# Dressing the aromatic face of an SH3 domain: a nanobody, mutation by mutation

Let's begin with the surface our binder has to cover. It is a shallow face of an SH3 domain-containing protein from Xanthomonadales, possibly one domain of a longer chain. Tryptophans and a phenylalanine form its floor, acidic side chains stand around them, and loops rich in proline and arginine make the rim. SH3 domains are best known for gripping proline-rich peptides on an aromatic surface.

Target: MKRAVVIAPHRAPDRPPVRVEPGDSVTLGERDSEWPQFVWTSLATGLGGWMPSVLFDREEGEATATQPCDTRELDADEGDTLLLHHELAGWWWAENMQGTSGWIPTRVLRILEDSQSEET

The binder is a nanobody, a single antibody domain that reaches its target with three loops: CDR1, CDR2 and CDR3.

Starting nanobody: QVKLQESGGGLVQPGESLTLSCAVSVRYFYQYSLGWYRQAPGKQREMVASINTLGSTKYLDSVKGRFTVSRDNTKNTVKLQMNSLKPEDTAIYYCNARLLSRSSNDDYWGQGTQVTVSS

This is the structural model for those sequences.
């Protein structure tokens, strides 16, 4: 498990995050032009978010989720220390000192290379 | 709501310079990637230059070394310095902003500013 210092602020948009569970029906839209592993995923509610295309039983159109995904983002201020759990395509699922978790862009992090160095 | 307003276009002679500016009315400007696109008559819109949330830039090959994109996070502006202009650069230039987010796929566009380089 890695630690990081936030080097630029991040604010979640004023828009509800979306979550899918296995078996949920979704509509798949376009792939992200910079991160093509992400597809715009829409729920029947009209809410949407970028999710890994591999989570679905199809690559486009009407599809069923085969794994869970949550788009919730983590608010952070410059200087905050975060625990980094796992990375996905330029984002980390991270946890703050209050125990709150969410996605934060790698671009706003300086990852601390600490004592776990068995190798480079 | 996000509003973008371009300025700085005009008619120039080959070899001259112009600076385009775009004022972007948003709450968290530093979270937006910004870009300049252009569309000439009869052609598709193409990316000219972009600058991400950390200041990293990309350029269309035909403008590298002549054009420079920059952003000012205190004034919420993105600028395009266009040097050594050629007739081939004649187009409507559009400012673009895209929020860095897992929950947004929206692009925001200005109305465009005309750049005309005489032949």
């Amino acid at each position: 498990m890695k630690r990081a210092v936030v080097i630029a602020p991040h604010r979640a948009p004023d828009r509800p995050p979306v979550r899918v569970e296995p078996g949920d029906s979704v509509t798949l839209g376009e792939r992200d032009s910079e991160w093509p592993q992400f597809v715009w995923t829409s729920l029947a509610t009209g809410l949407g978010g970028w999710m890994p295309s591999v989570l679905f039983d199809r690559e486009e159109g009407e599809a069923t989720a085969t794994q869970p995904c949550d788009t919730r983002e983590l608010d952070a201020d410059e200087g905050d220390t975060l625990l980094l759990h796992h990375e996905l395509a330029g984002w980390w699922w991270a946890e703050n000192m209050q125990g709150t978790s969410g996605w934060i862009p790698t671009r706003v992090l300086r990852i601390l290379e600490d004592s776990q160095s068995e190798e480079t | 709501q996000v509003k973008l307003q371009e300025s700085g276009g005009g008619l120039v002679q080959p070899g001259e310079s112009l600076t385009l500016s775009c004022a972007v009315s948003v709450r968290y400007f530093y979270q937006y990637s910004l870009g300049w696109y252009r569309q000439a008559p009869g052609k598709q819109r193409e990316m000219v230059a972009s600058i991400n949330t950390l200041g990293s830039t990309k350029y269309l090959d035909s403008v590298k070394g002549r054009f420079t994109v920059s952003r000012d996070n205190t004034k919420n502006t993105v600028k395009l310095q266009m040097n050594s202009l050629k007739p081939e650069d004649t187009a409507i230039y559009y400012c673009n902003a895209r929020l860095l987010s897992r929950s947004s796929n929206d692009d925001y566009w200005g109305q465009g500013t005309q750049v005309t380089v005489s032949s």

Residues are numbered sequentially along each chain as shown, not by an antibody scheme. On the target, the floor is F38, W40, W50 and W91; the acids are E30, D32, E34 and E73; the rim includes P13, R11, R15 and R107.

Every structure and every binding effect I describe is computed by a structure prediction model; none has been measured at the bench.

Each variant is compared with the baseline, the best design so far. At the outset the model can't settle on how the nanobody sits, so the first contacts are unknown. Try to guess each outcome before I give it.

## S104W

We start in CDR3, swapping the small, polar S104 for the largest aromatic side chain. We can't say what S104 touches, because the baseline has no reliable placement.

This variant ranks worse, and the baseline stays. W104 has no dependable placement either, so the contacts can't tell us why.

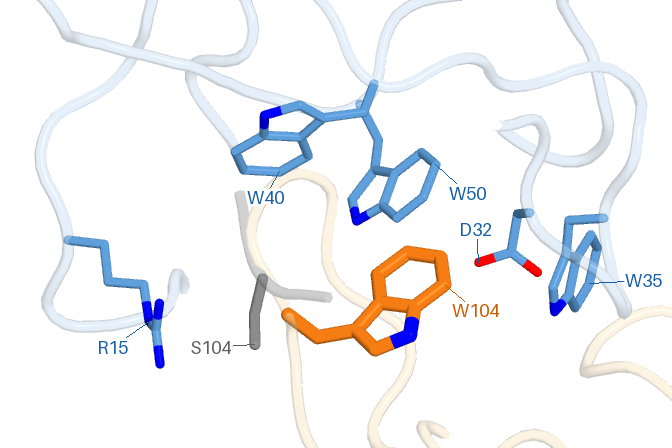
Close-up of S104W, with the old side chain in gray, the new one in orange, and target residues R15, D32, W35, W40 and W50 in blue. These views use one predicted model apiece and draw its polar contacts as dashes; the text goes by what most predictions agree on, which may be fewer bonds.

## Q31T + S104L

Now two mutations together. Q31 in CDR1 becomes the shorter threonine, and S104 in CDR3 becomes greasy leucine. The contacts of both old residues are still unknown.

The modelled interaction gets weaker, so we keep the baseline. The new side chains have no trustworthy position, and nothing here separates one mutation's effect from the other's.

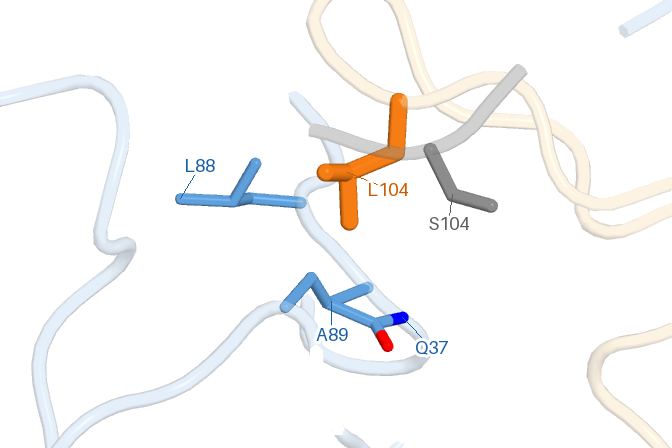
Close-up of S104L, with the old binder laid onto the new pose and target residues Q37, L88 and A89 drawn.

## L54D + D106H

Here L54 in CDR2 gives up its hydrophobic side chain for an acid, while D106 in CDR3 gives up its acid for histidine. Again, we have no reliable contacts for the old pair.

The variant is predicted to bind more weakly, and the baseline is unchanged. With the pose still unsettled, the contacts offer no explanation.

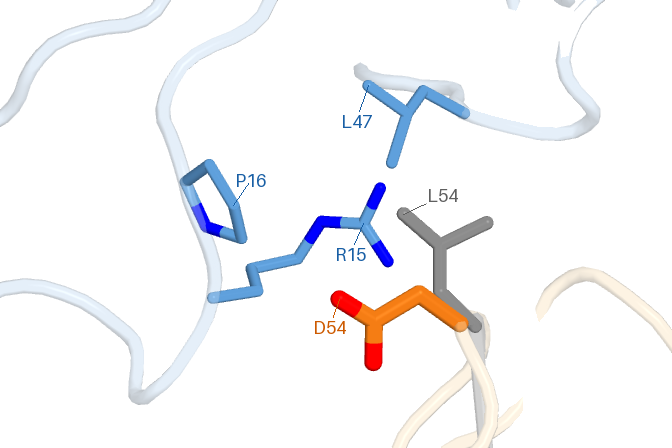
Close-up of L54D, with the old binder laid onto the new pose and target residues R15, P16 and L47 drawn.

## N105R

Next, a single mutation near the end of CDR3: neutral N105 becomes a long, positively charged arginine. What N105 touches is unclear.

This one ranks better, and becomes the new baseline. The model now settles on a placement, with R105 forming a salt bridge to the target's E30 and lying against W40 and W50. The likely reason is charge: arginine can pair with E30, and asparagine cannot.

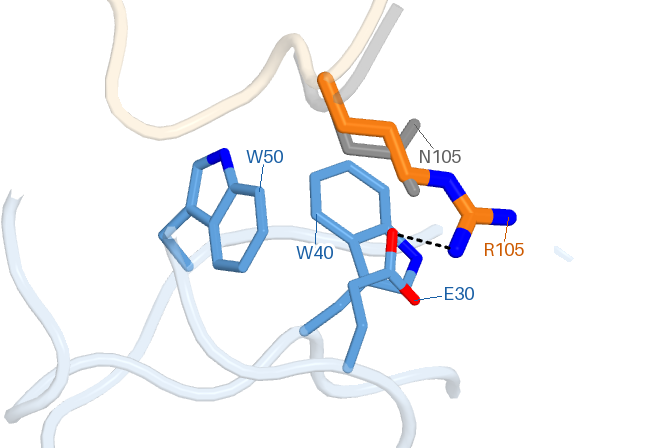
Close-up of N105R, with target residues E30, W40 and W50 drawn.

## S101T + S103G

With a pose in hand, we can say what the old residues do. In CDR3, S101 sits against P13 and hydrogen-bonds to E73. S103 makes only light contact, but with many target residues, among them P13, P16, W40, G48, G49 and E73. The mutations add a methyl group at 101 and remove the side chain at 103.

There is a large predicted loss, and the baseline holds. Neither new residue is placed with confidence. This region may be sensitive to small changes in size, but the pair doesn't show which mutation matters.

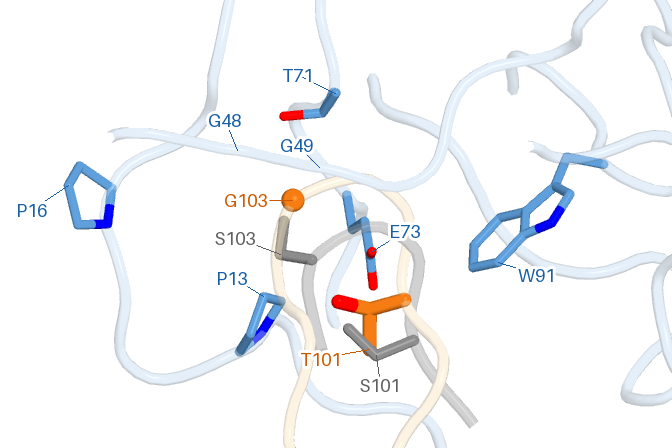
Close-up of S103G and S101T, with target residues P13, P16, G48, G49, T71, E73 and W91 drawn.

## Y28K + R102N

Y28, in CDR1, rests on the target's R11. R102, in the middle of CDR3, lies against F38, E73, W91 and W103, its side chain hydrogen-bonds to the backbone of W50, and its own backbone bonds to W50 and E73. Lysine replaces the first, asparagine the second.

The variant ranks far worse, so we go back to the baseline. The contacts of both new residues are uncertain. Lysine brings positive charge towards R11, and asparagine removes it beside E73; either could plausibly hurt, and we can't divide the blame.

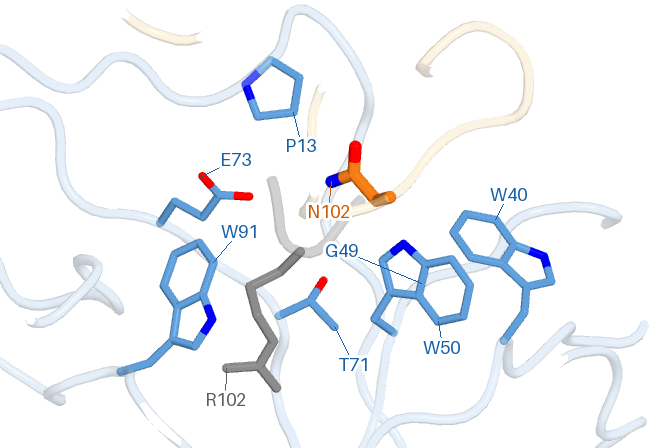
Close-up of R102N, with the variant laid onto the earlier design's pose and target residues P13, W40, G49, W50, T71, E73 and W91 drawn.

## Y28I + R102V

The same two positions, now with greasy replacements: isoleucine for the Y28 that covers R11, and valine for the R102 that spans F38, W50, E73 and W91.

The modelled interaction gets weaker, and the baseline stays. The model no longer places either residue reliably. Valine is short and uncharged, so it probably can't replace arginine's polar contacts, though Y28I may share the cost.

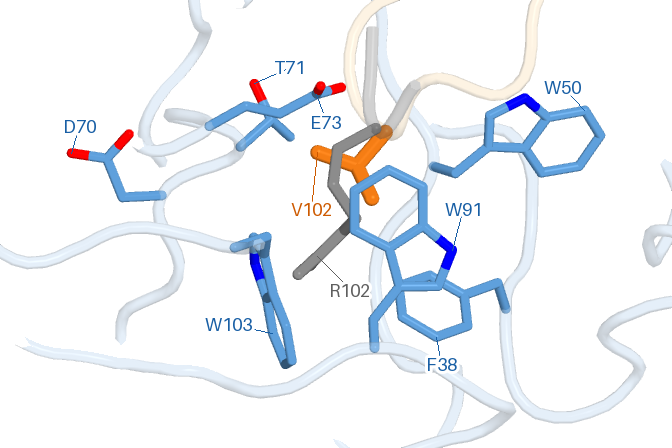
Close-up of R102V, with target residues F38, W50, D70, T71, E73, W91 and W103 drawn.

## S103R

This variant tests S103 alone. The serine touches its many target neighbors only lightly, from P13, R15, P16 and P17 across to T71 and E73. Arginine is much longer and carries a charge.

It is predicted to bind more weakly than the baseline, which we keep. R103 has no settled contacts. A likely reason is size: where a small serine already touches so many residues, there may be little room for arginine.

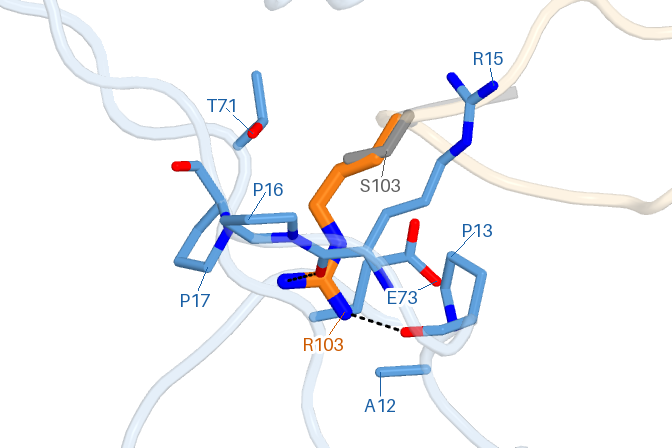
Close-up of S103R, with target residues A12, P13, R15, P16, P17, T71 and E73 drawn.

## L54A + D107Q

Back to CDR2, where L54 leans on the target's R107. Alanine trims it to a stub. At the end of CDR3, D107, which has no lasting contact with the target, becomes neutral glutamine.

The pair ranks better, and we have a new baseline. The contacts don't explain it: A54 only grazes R107, and Q107 still makes no stable contact. The gain belongs to the pair, not to either mutation alone.

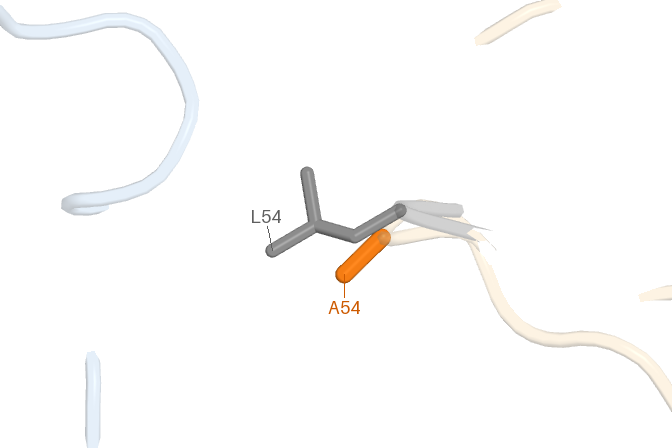
Close-up of L54A, with the old binder laid onto the new pose and no target residue close enough to be drawn.

## S50M + R98Y

S50 in CDR2 has no stable target contact, while R98, at the start of CDR3, forms a salt bridge with D32. Methionine and tyrosine take their places.

The predicted loss is large, and the baseline survives. Neither newcomer has a reliable placement. Tyrosine is neutral at this pH and can't pair with D32 as arginine does, which may be the reason, but S50M could contribute.

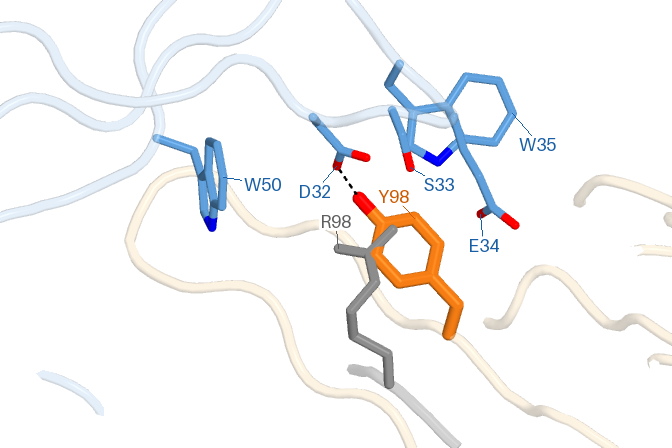
Close-up of R98Y, with target residues D32, S33, E34, W35 and W50 drawn.

## R98W + R102V

Two CDR3 arginines go at once. R98 pairs with D32; R102 covers F38, T71, E73 and W91 and hydrogen-bonds to W50 and E73. Tryptophan and valine replace them.

This variant is predicted to bind far more weakly, so nothing carries forward. The model is unsure of both new side chains. The variant loses two positive charges facing an acidic surface, a likely cause, though the two losses can't be told apart.

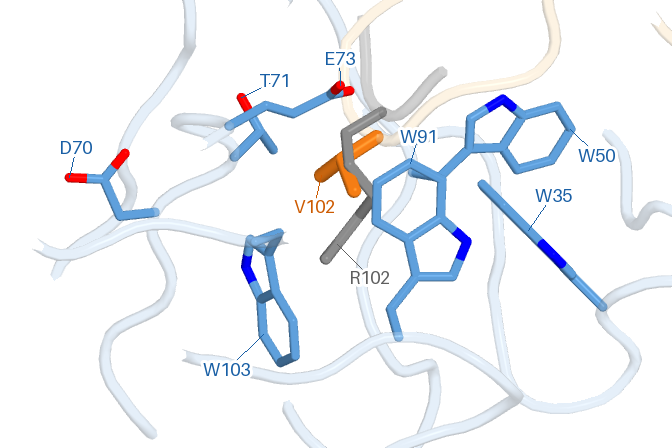
Close-up of R102V, with target residues W35, W50, D70, T71, E73, W91 and W103 drawn.

## Q31E

A single, subtle mutation in CDR1. Q31 lies on the target's H10, and its side chain hydrogen-bonds to the backbone of R11. Glutamate is about the same size but carries a negative charge.

The two designs rank about level, and the baseline is retained. E31 gives up the bond to R11 but hydrogen-bonds to H10 and forms a salt bridge with R107. Nearby, Y28 and Y30 gain contacts with P9, and Y30 also reaches A8. Perhaps the new charge pairing simply offsets the lost hydrogen bond.

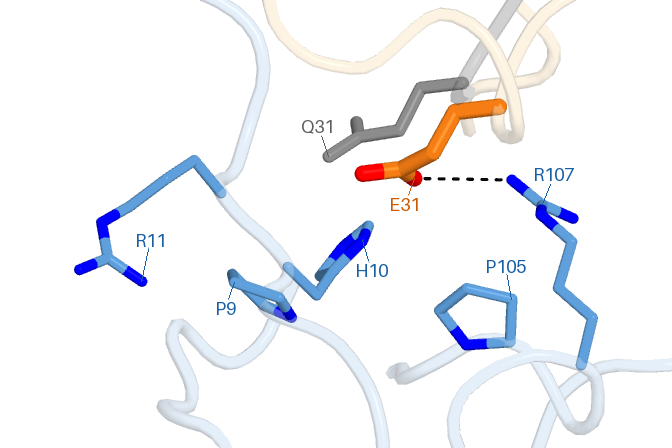
Close-up of Q31E, with target residues P9, H10, R11, P105 and R107 drawn.

## Q31K + R105Y

Q31 appears again, now becoming lysine and losing its place against H10 and R11. With it, R105, which pairs with E30 and lies on W40 and W50, becomes tyrosine.

The variant falls far below the baseline, which we keep. Neither new residue is confidently placed. Tyrosine could still stack on tryptophans but can't supply the charge for E30, a plausible part of the loss. Q31K may also play a part.

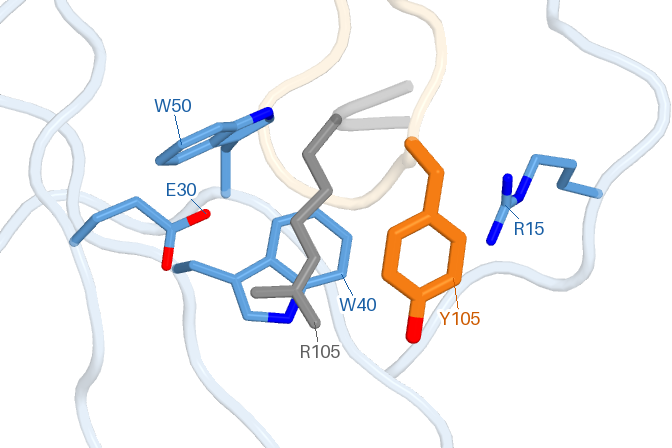
Close-up of R105Y, with the variant laid onto the earlier design's pose and target residues R15, E30, W40 and W50 drawn.

## S101L + R105L

Two leucines in CDR3. S101 nestles against P13; R105 still bridges to E30 over W40 and W50.

Again the modelled interaction gets much weaker, and the baseline stands. The leucines' contacts are unclear. Leucine at 105 is greasy but uncharged, so the lost pairing with E30 may again matter, with S101L as a possible partner in the damage.

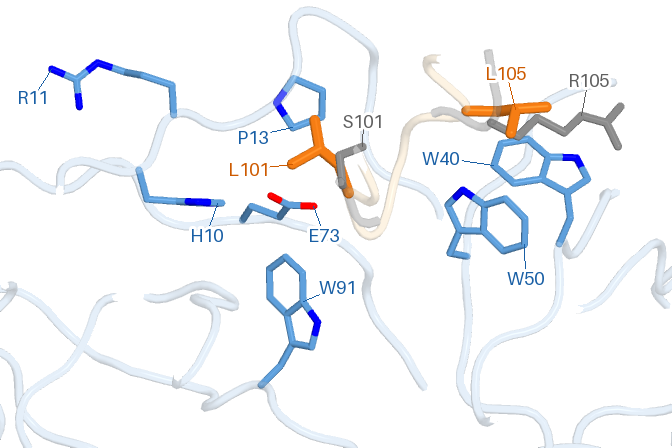
Close-up of S101L and R105L, with target residues H10, R11, P13, W40, W50, E73 and W91 drawn.

## A54V + L99F

A54 in CDR2 only brushes R107, and L99 in CDR3 only brushes P13. Valine and phenylalanine make both side chains larger.

This gives a predicted gain, and the variant becomes the baseline. V54 now rests on R107 and F99 on P13. Elsewhere, N52 gains a hydrogen bond to E34 and L100 also meets E34, while T53 loses its packing against R107. Larger hydrophobic surfaces probably help, though the two mutations share the credit.

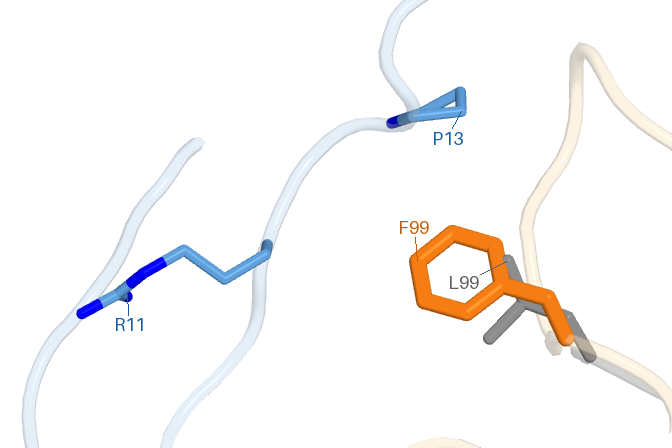
Close-up of L99F, with target residues R11 and P13 drawn.

## L100R + R102M

In the new baseline, L100 covers E34 and W35. R102 now forms a salt bridge with D32, lies against W35, F38, W50 and W91, and keeps its backbone bonds to W50 and E73. Here the charge moves: arginine at 100, methionine at 102.

The variant ranks far worse, and the baseline remains. R100 does pair with D32 and E34. M102 still covers F38 and W91 but loses W35, W50 and the backbone bonds to W50, and N52 loses E34. Evidently, a positive charge at 100 doesn't make up for whatever the pair loses.

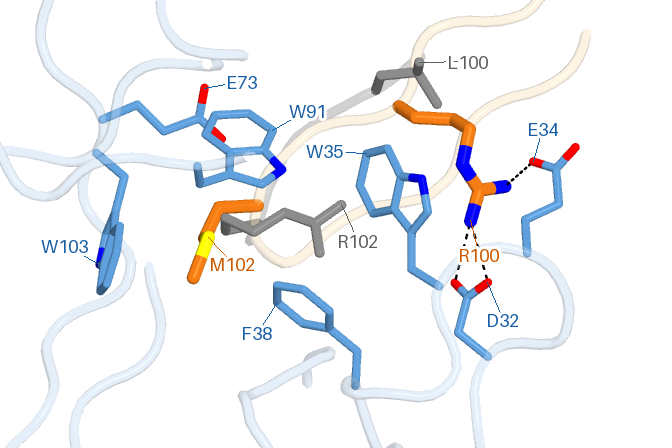
Close-up of R102M and L100R, with target residues D32, E34, W35, F38, E73, W91 and W103 drawn.

## R102M

Now the same methionine by itself, with L100 left alone. R102 starts from the same salt bridge with D32 and the same broad aromatic contact.

There is a large predicted loss from this one mutation, and we return to the baseline. M102 keeps its backbone bonds to W50 and E73 and still covers F38 and W91. S101 and S103 even gain hydrogen bonds, to E73 and T71. What goes is the salt bridge with D32, along with N52's contacts with E34 and R98's hydrogen bond to S33. The missing positive charge is the likeliest reason.

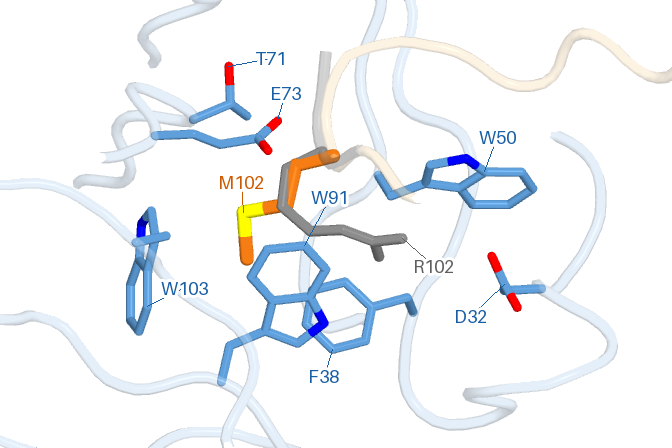
Close-up of R102M, with target residues D32, F38, W50, T71, E73, W91 and W103 drawn.

## Y28F + R98G

Y28 covers R11, and phenylalanine differs from it only by a missing hydroxyl. R98 pairs with D32 and hydrogen-bonds to S33; glycine has no side chain at all.

The pair is predicted to bind much more weakly, and the baseline holds. F28 still covers R11, whereas G98 makes no lasting contact. S101 gains a bond to E73, but N52 loses its bond to E34 and S104 loses P13. The lost charge opposite D32 is the likelier cause, though Y28F isn't ruled out.

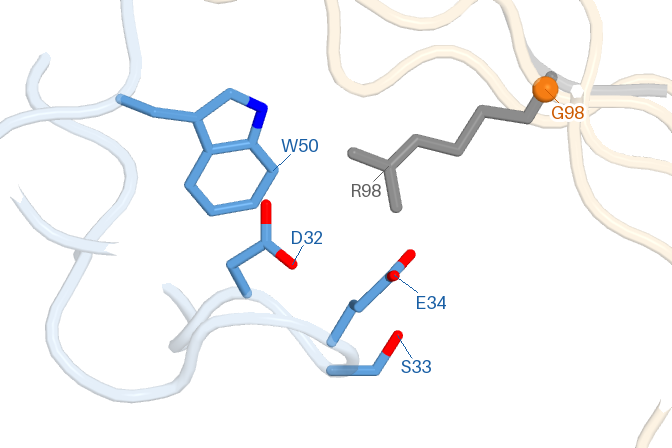
Close-up of R98G, with target residues D32, S33, E34 and W50 drawn.

## Q31M

One more look at CDR1. Q31 rests on H10 and R11 and hydrogen-bonds to the backbone of R11. Methionine is of similar length but can't make that bond through its side chain.

The variant ranks far worse, and the baseline is kept. M31 still lies on H10 and R11, but the hydrogen bond is gone. S101 and S103 gain bonds to E73 and T71, while N52 and L100 lose their packing against E34. Lost polarity is the probable reason, though the size of the drop is more than this one bond readily explains.

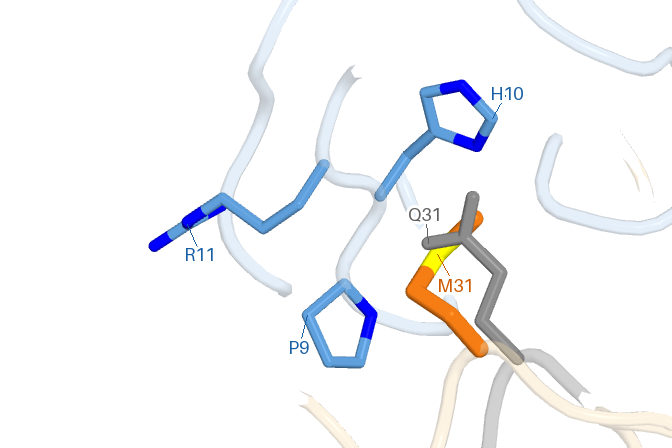
Close-up of Q31M, with target residues P9, H10 and R11 drawn.

## The final design

The best design overall is therefore the baseline set by A54V + L99F, which also carries N105R and D107Q. It ranks far better than the starting nanobody, and the model is confident in its predicted interface.

Final nanobody: QVKLQESGGGLVQPGESLTLSCAVSVRYFYQYSLGWYRQAPGKQREMVASINTVGSTKYLDSVKGRFTVSRDNTKNTVKLQMNSLKPEDTAIYYCNARFLSRSSRDQYWGQGTQVTVSS

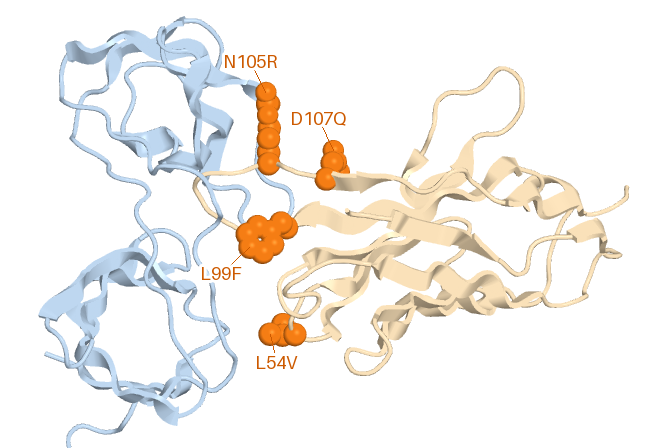
The whole final complex, with the target in pale blue, the binder in pale orange, and the side chains that differ from the start as orange spheres.

## What this target wants from a binder

The predictions favor arginines in CDR3, facing the target's acids. R102 has the clearest case: methionine alone costs a lot, and asparagine and valine also fail, though always alongside another mutation. It wants a long, positive side chain that can reach D32 while covering the aromatic floor. R105 suits E30, W40 and W50; gaining it helps on its own, and both variants that remove it do far worse, with a second mutation present each time. R98 pairs with D32, and every variant lacking it does far worse, but none tests it alone.

At position 31, the predictions favor a polar side chain able to hydrogen-bond: glutamine and glutamate rank level, and methionine drops sharply. Polarity isn't enough by itself, since threonine and lysine sit in losing pairs.

Around the rim, modest hydrophobic surface seems useful: F99 against P13 and V54 against R107, credited jointly. Y28 covers R11, but its own worth is never isolated.

As for what to avoid, the predictions speak against arginine at 103, where serine is small and closely surrounded, and against tryptophan at 104, though that was tried before the pose settled. Changes at 101 appear only in losing pairs, so keeping serine there is the cautious choice. Above all, they advise against trading the arginine at 102 for a neutral side chain, even one that still covers the aromatic floor.